# Point mutations in a helical minibinder against a RING-type E3 ubiquitin transferase

A tryptophan on a target helix, with isoleucine and methionine side chains nearby, was the landmark of this binding site. The target was a RING-type E3 ubiquitin transferase from flowering plants (Mesangiospermae), possibly a single domain of the full protein.

Target sequence: MLIMSYEELLALTERIGNVSTGISEETIVKCLKQRKYISLTEETPSDVESCCICQEEYVEEDEVGRLDRGHDFHTACIKQWLMMKNLCPVCKTTGIANIK

Starting binder, 84 residues: SNKERIERRIRKLLYQIDFGLDELEEEEDEDIKILKKYIKEEKKKHEELLESGKYDKKSLEKLYKNVVKLKTIIMMVIEKKKNN

Structure prediction before any mutation:
Amino acid sequence: MLIMSYEELLALTERIGNVSTGISEETIVKCLKQRKYISLTEETPSDVESCCICQEEYVEEDEVGRLDRGHDFHTACIKQWLMMKNLCPVCKTTGIANIK
Amino acid sequence: SNKERIERRIRKLLYQIDFGLDELEEEEDEDIKILKKYIKEEKKKHEELLESGKYDKKSLEKLYKNVVKLKTIIMMVIEKKKNN
Repeated sequence: MLIMSYEELLALTERIGNVSTGISEETIVKCLKQRKYISLTEETPSDVESCCICQEEYVEEDEVGRLDRGHDFHTACIKQWLMMKNLCPVCKTTGIANIK
Repeated sequence: SNKERIERRIRKLLYQIDFGLDELEEEEDEDIKILKKYIKEEKKKHEELLESGKYDKKSLEKLYKNVVKLKTIIMMVIEKKKNN
């Protein structure tokens, strides 16, 4: 089993392609806009309400996180993403901008 | 049930990780090779735990988190490959 620290993993991914600018889990929990998903109707043809990270559609009781540009993801998914890179997976703009 | 839904999501994520690993199979970059080895070893551990059925709600939620982590890592690597 290869043992690799989180910092070593981030350094490796940075060398492959980009500077790591991730934010701490504590900061994400405090700053990420979150809501529980409420399904309005199952009869709508709009099945596009899904998380592009895990590719699962939202269901009742899912925790959904919303980034500053308005893109949604499962909270669990976007949390892991932002810990490595504070960018929106869809539009590549800053994920969470007001970390104050 | 909620447990069964989480288990299904984990299985789908593991399947997606396999597809991602296949996409990286021909990469000669040493950093990518190291990362693939890490992902393969972690995926194997997570699969063994899931198939064993020997987990409670807390450890199932931790397993889900860990598998999502692997998925995000492989997504980032594949995106960087495509942008080169």

All structures and binding effects described here were computed, and experiments might show something different.

In the starting model, the binder's first helix ran beside the target loop containing Cys54, Gln55 and Glu56. Its second helix met target Leu9, Leu12, Arg15 and Ile16, and its third lay across the tryptophan, Trp81. Each mutant was compared with the baseline, meaning the best design up to that point.

## Methionine in place of Leu35

With methionine in place of Leu35, the binder was predicted to bind far more weakly. The leucine, on the second helix, had rested against target Leu12 and Ile16, whereas the mutant could not be placed reliably. Methionine is also hydrophobic but is longer and more flexible, suggesting that shape mattered here.

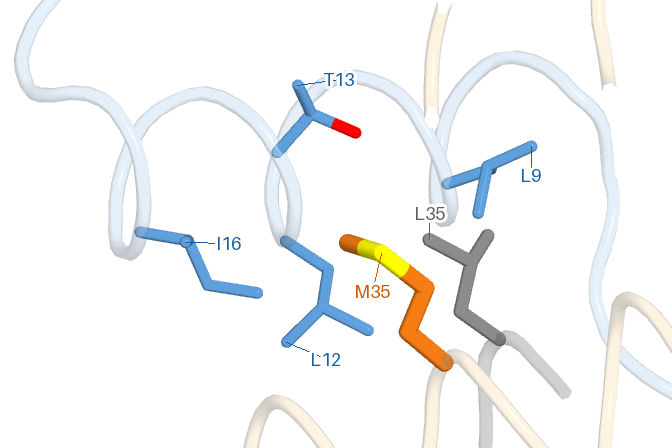
Methionine (orange) in place of binder Leu35 (gray), with target Leu9, Leu12, Thr13 and Ile16 in blue. The close-ups each come from a single predicted structure, whose polar contacts are dashed; the text counts only contacts that most of the models share.

## Arginine in place of Asn2

Arginine in place of binder Asn2 was favored by the calculation and entered the baseline. Neither residue made a lasting contact with the target. Elsewhere, binder Arg5 lost its salt bridge to target Asp62, and binder Lys69 stopped touching target Gln80. The contacts did not explain the gain.

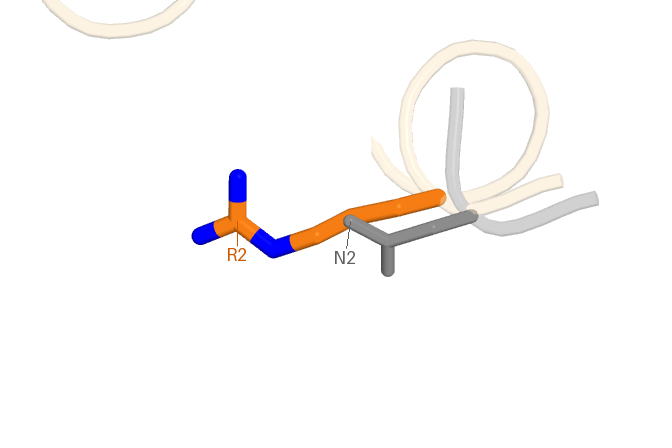
Arginine in place of binder Asn2, with no target residue near enough to be drawn.

## Asparagine in place of Tyr38

The calculation strongly disfavored asparagine in place of binder Tyr38. The aromatic ring had reached from the second helix to target Met4 and Leu9, and no dependable complex emerged without it. A small polar amide probably could not cover these nonpolar side chains.

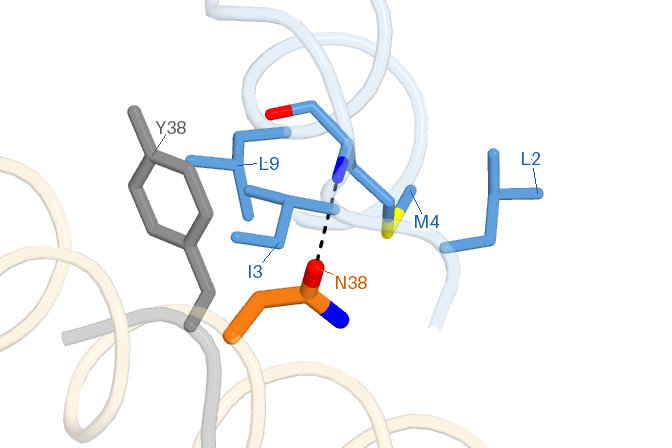
Asparagine in place of binder Tyr38, beside target Leu2, Ile3, Met4 and Leu9.

## Glutamate in place of Lys45

Glutamate in place of binder Lys45 left predicted binding about the same and was not kept. This second-helix position formed no persistent target contact with either side chain, which may be why it tolerated a charge reversal.

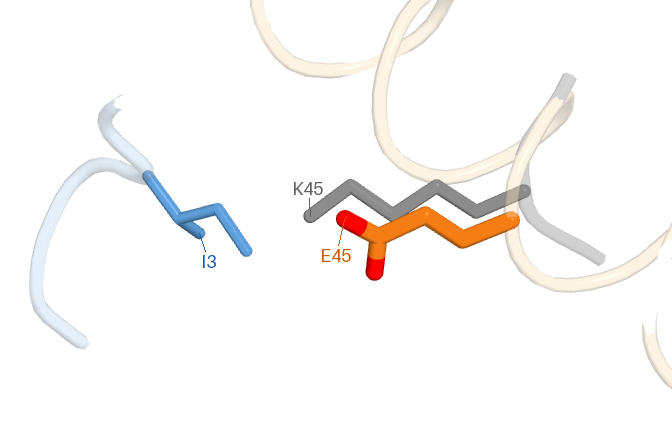
Glutamate in place of binder Lys45, shown with target Ile3.

## Lysine in place of Arg9

Much weaker binding was predicted for lysine in place of binder Arg9. From the first helix, arginine had lain against target Glu56, formed salt bridges with Glu56 and Asp62, and hydrogen-bonded to the Glu57 backbone. The mutant's placement was uncertain. Lysine preserved the charge, but its amine presumably could not span these partners as the broad guanidinium group had.

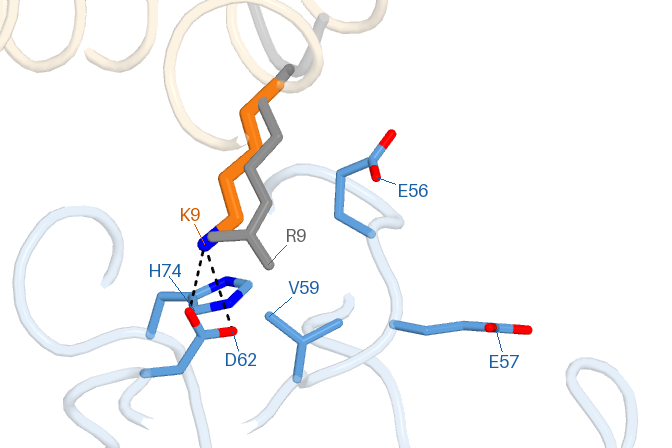
Lysine in place of binder Arg9, near target Glu56, Glu57 and Asp62.

## Leucine in place of Arg9

Leucine in place of binder Arg9 was heavily disfavored by the calculation. No convincing bound arrangement was found. Leucine offered neither a charge for target Glu56 and Asp62 nor a side-chain donor for the Glu57 backbone, and nonpolar bulk apparently did not compensate.

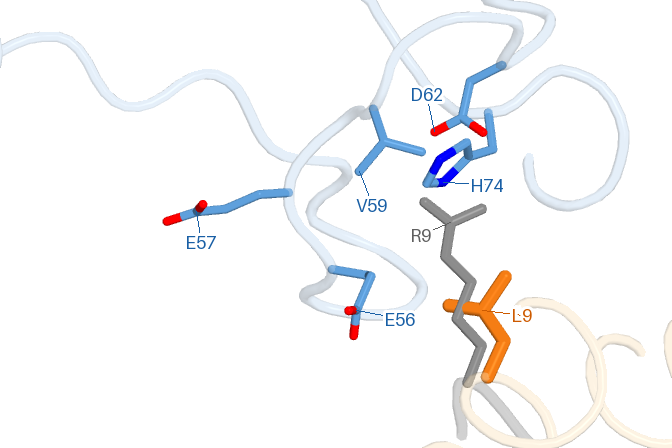
Leucine in place of binder Arg9, with target Glu56, Glu57, Val59 and Asp62.

## Tyrosine in place of Gln16

The mutant with tyrosine in place of Gln16 was predicted to bind much more weakly. This first-helix glutamine had hydrogen-bonded to the backbone of target Cys54 and to Gln55, against which it also rested. Tyrosine gave no well-defined complex, perhaps because its rigid ring held the hydroxyl too far out to replace the amide.

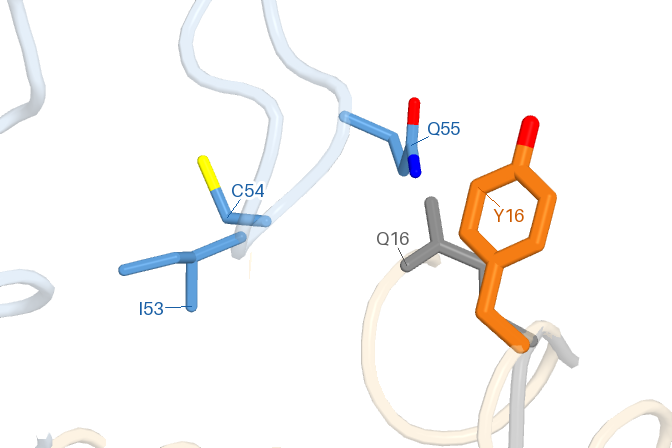
Tyrosine in place of binder Gln16, beside target Ile53, Cys54 and Gln55.

## Valine in place of Leu35

Valine in place of binder Leu35 caused a large drop in predicted binding. Leucine's contacts with target Leu12 and Ile16 gave way to an unreliable model. Valine may have been too short, and together with the methionine result this pointed to a need for leucine's particular reach and branching.

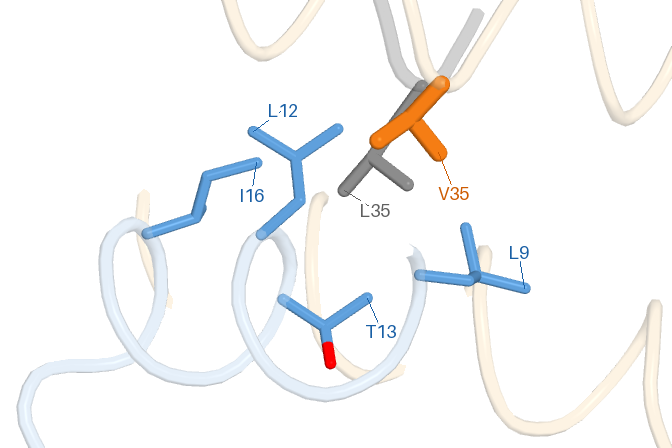
Valine in place of binder Leu35, near target Leu9, Leu12, Thr13 and Ile16.

## Arginine in place of Asp31

Arginine in place of binder Asp31 was strongly disfavored by the calculation. The aspartate, on the second helix, had touched target Leu12 and Ile16 while forming a salt bridge with Arg15. The mutant had no clear docking position, plausibly because a bulky positive group now faced another positive charge.

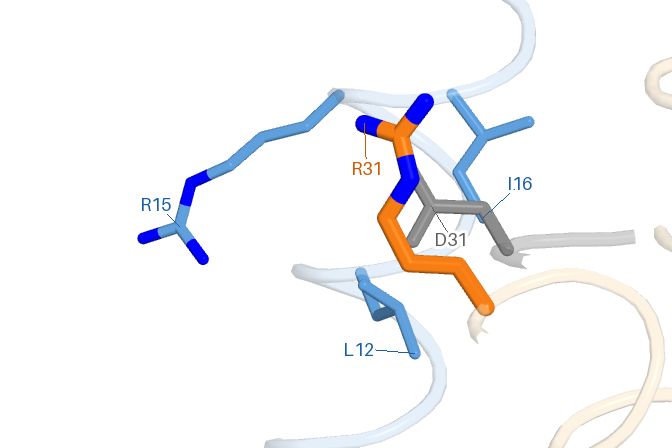
Arginine in place of binder Asp31, with target Leu12, Arg15 and Ile16.

## Serine in place of Asp31

With serine in place of Asp31, the binder was again predicted to bind far more weakly. Serine still touched target Ile16 but lost Leu12 and the Arg15 salt bridge. Binder Arg9 also lost its salt bridge to target Glu56, and binder Ile34 and Thr72 parted from target Leu12 and Gln80, respectively. Since serine added neither bulk nor positive charge, the missing carboxylate was the likeliest cause common to both Asp31 mutants.

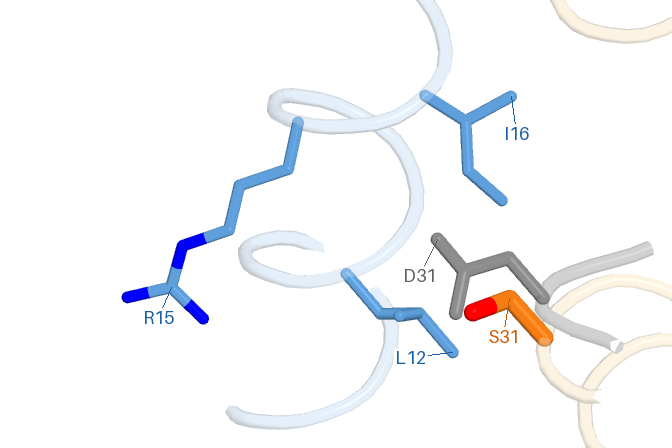
Serine in place of binder Asp31, beside target Leu12, Arg15 and Ile16.

## Glutamate in place of Tyr38

Predicted binding fell sharply with glutamate in place of binder Tyr38. The complex became uncertain once the ring covering target Met4 and Leu9 was gone. Like asparagine, glutamate was probably too polar and too narrow for this patch.

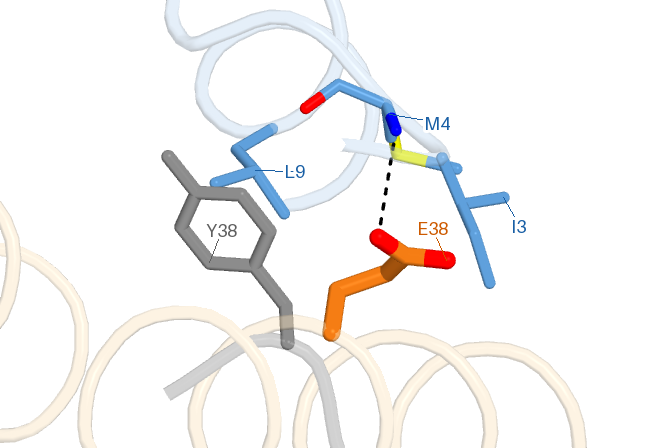
Glutamate in place of binder Tyr38, near target Ile3, Met4 and Leu9.

## Arginine in place of Glu41

The calculation disfavored arginine in place of binder Glu41, though less severely than the preceding mutation. Glutamate, on the second helix, had only grazed target Met1, while arginine settled against Leu2. The added contact brought no predicted benefit, and the reason for the loss remained unclear.

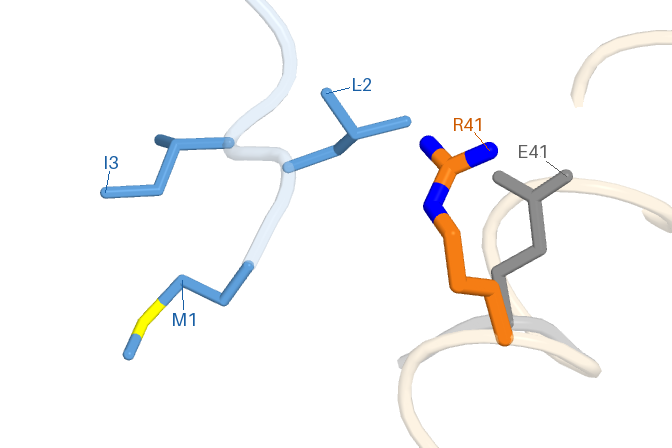
Arginine in place of binder Glu41, with target Met1, Leu2 and Ile3.

## Glutamine in place of Glu79

Glutamine in place of Glu79 gave a binder predicted to bind much more weakly. The third-helix glutamate had lain against target Lys92, whereas glutamine merely brushed Trp81, Pro89 and Lys92. Because the two side chains are similar in size, loss of negative charge near the lysine was the probable cause.

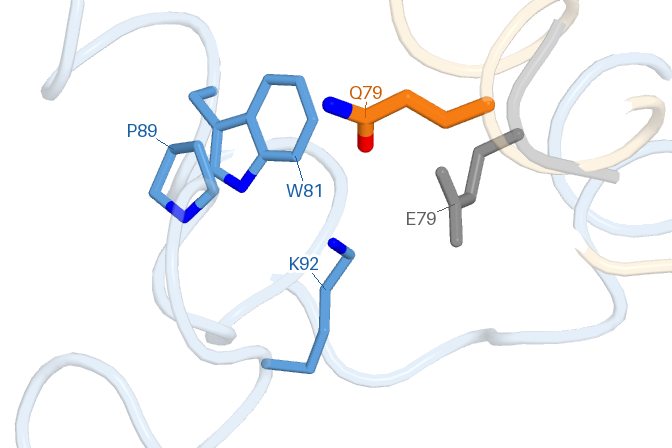
Glutamine in place of binder Glu79, beside target Trp81, Pro89 and Lys92.

## Asparagine in place of Ile73

Asparagine in place of binder Ile73 was heavily disfavored by the calculation. Isoleucine had joined the third helix to target Leu9 and Met84, and the mutant yielded no trustworthy complex. Burying an amide between these nonpolar residues would likely have cost it its hydrogen bonds to water with little in return.

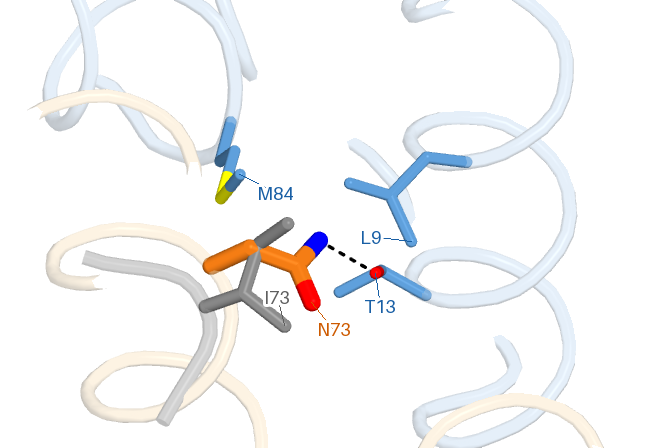
Asparagine in place of binder Ile73, near target Leu9, Thr13 and Met84.

## Aspartate in place of Glu79

Aspartate in place of binder Glu79 was roughly neutral in the calculation, so the baseline kept glutamate. Where glutamate had rested on target Lys92, aspartate formed a salt bridge with it, and binder Lys69 regained contact with target Gln80. Set beside the glutamine result, this suggested that charge mattered more than length.

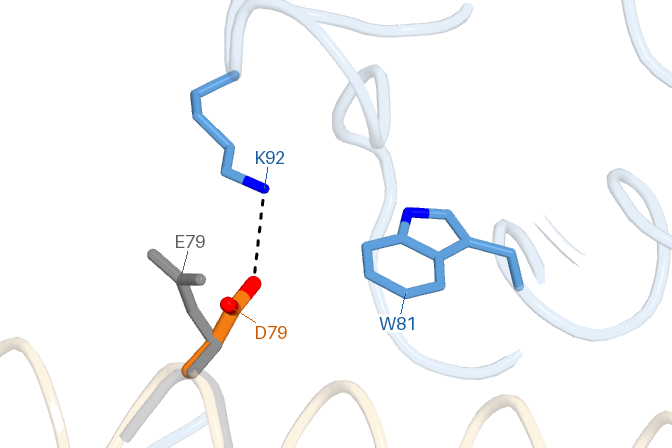
Aspartate in place of binder Glu79, with target Trp81 and Lys92.

## Phenylalanine in place of Gln16

Far weaker binding was predicted with phenylalanine in place of binder Gln16. Its ring could not reproduce the hydrogen bonds to target Cys54 and Gln55, and the binder's position was left unresolved. Both aromatic mutants thus implied that this loop preferred a slender polar partner.

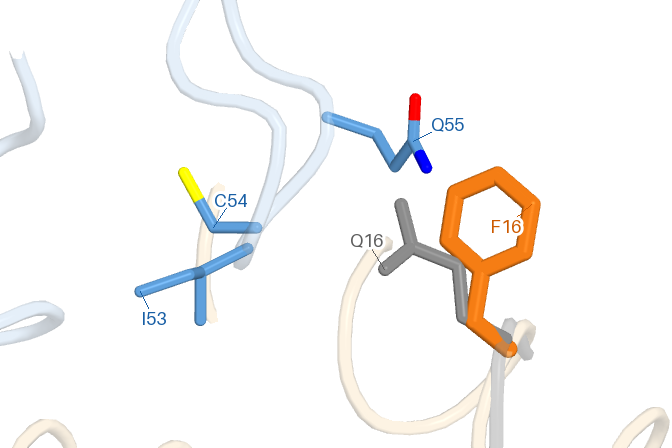
Phenylalanine in place of binder Gln16, near target Ile53, Cys54 and Gln55.

## Alanine in place of Val77

Alanine in place of binder Val77 made little difference to predicted binding and was not carried forward. Both side chains only skimmed target Ile16 from the third helix, so trimming the valine probably sacrificed little. Binder Glu79 meanwhile exchanged its contact with target Lys92 for a salt bridge with Lys85.

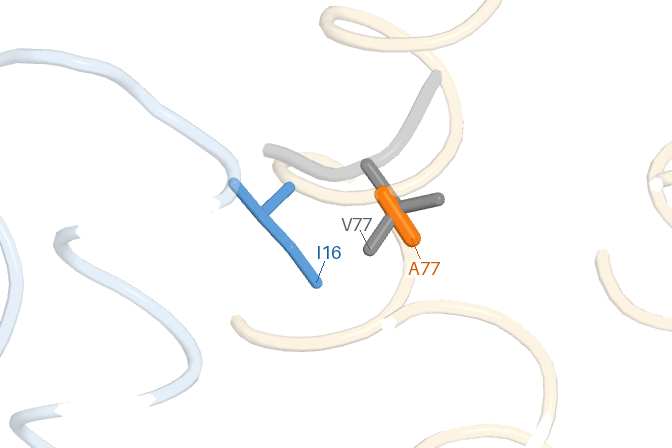
Alanine in place of binder Val77, beside target Ile16.

## Isoleucine in place of Val68

With isoleucine in place of Val68, the binder was predicted to bind more tightly, and this mutant became the baseline. Valine, on the third helix, had sat against target Cys77 and Gln80. Isoleucine kept those contacts and reached Ala76, while binder Arg5 recovered its salt bridge to target Asp62. The extra carbon probably filled spare room while preserving valine's branched shape.

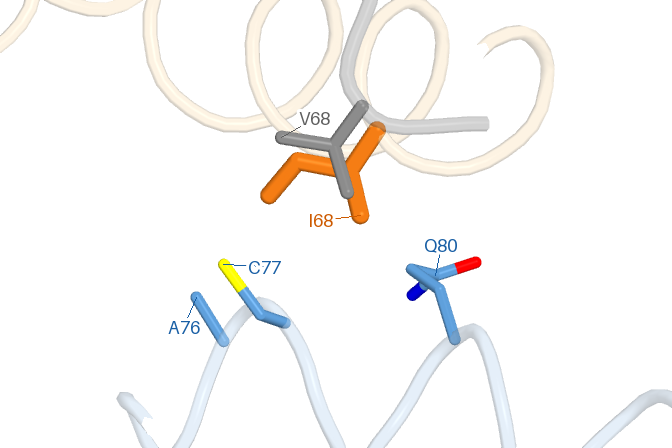
Isoleucine in place of binder Val68, with target Ala76, Cys77 and Gln80.

## Glutamine in place of Arg9

The calculation strongly disfavored glutamine in place of binder Arg9. In the updated baseline, arginine had touched target Glu56, hydrogen-bonded to the Glu57 backbone and paired with Asp62. The mutant could not be docked with any certainty. Glutamine can donate hydrogen bonds, but the position seemed to need arginine's charge, reach and geometry together.

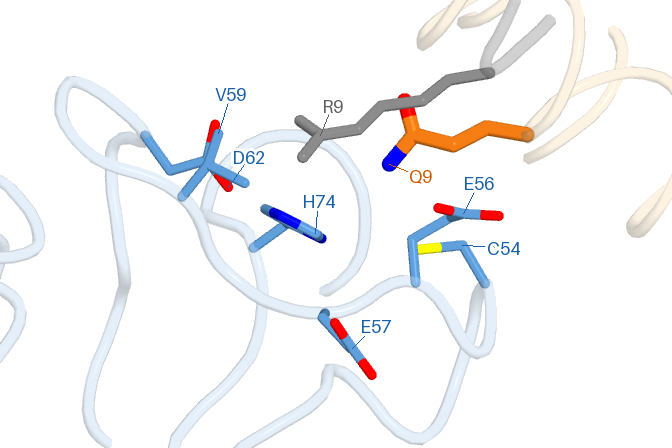
Glutamine in place of binder Arg9, near target Cys54, Glu56, Glu57 and Asp62.

## The design with arginine in place of Asn2 and isoleucine in place of Val68

The best design carried these two mutations and was predicted to bind far more tightly than the starting binder, with a confidently modelled interface.

Final sequence: SRKERIERRIRKLLYQIDFGLDELEEEEDEDIKILKKYIKEEKKKHEELLESGKYDKKSLEKLYKNVIKLKTIIMMVIEKKKNN

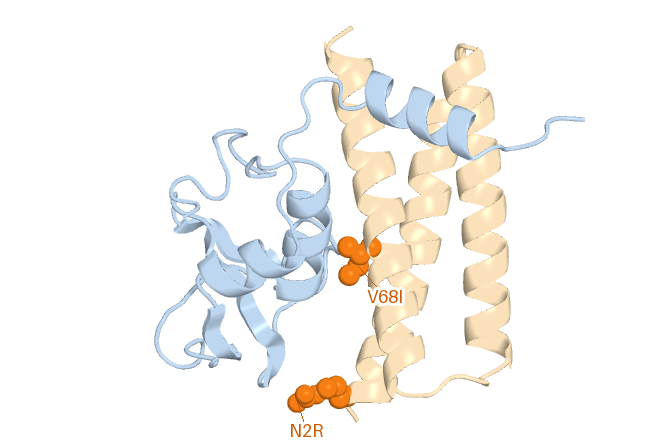
The whole final complex, with the target in pale blue, the binder in pale orange, and binder Arg2 and Ile68 as orange spheres.

## What the predictions favored against this target

Along the target's polar loop, the predictions favored arginine at binder position 9, facing target Glu56, Glu57 and Asp62, and glutamine at position 16, facing the Cys54 backbone. They also favored acids opposite the target's basic residues: aspartate at binder position 31 for Arg15, and either glutamate or aspartate at position 79 for Lys92.

On the nonpolar surfaces, the preferred binder residues were Leu35 against target Leu12 and Ile16, Tyr38 against Met4 and Leu9, Ile73 against Met84, and Ile68 against Ala76, Cys77 and Gln80. Binder Thr72, Met75 and Met76 covered target Trp81 but were never varied, so their preferences remained unknown. Arginine was favored at binder position 2 without an evident contact, and positions 45 and 77 each tolerated the one mutation tried.

In the binder, the predictions argued against polar replacements for Tyr38 or Ile73, aromatic rings at position 16, loss of negative charge at positions 31 or 79, and arginine at position 41. Even conservative replacements for Arg9 and Leu35 were strongly disfavored, suggesting that this target called for a matching side-chain shape as well as matching chemistry.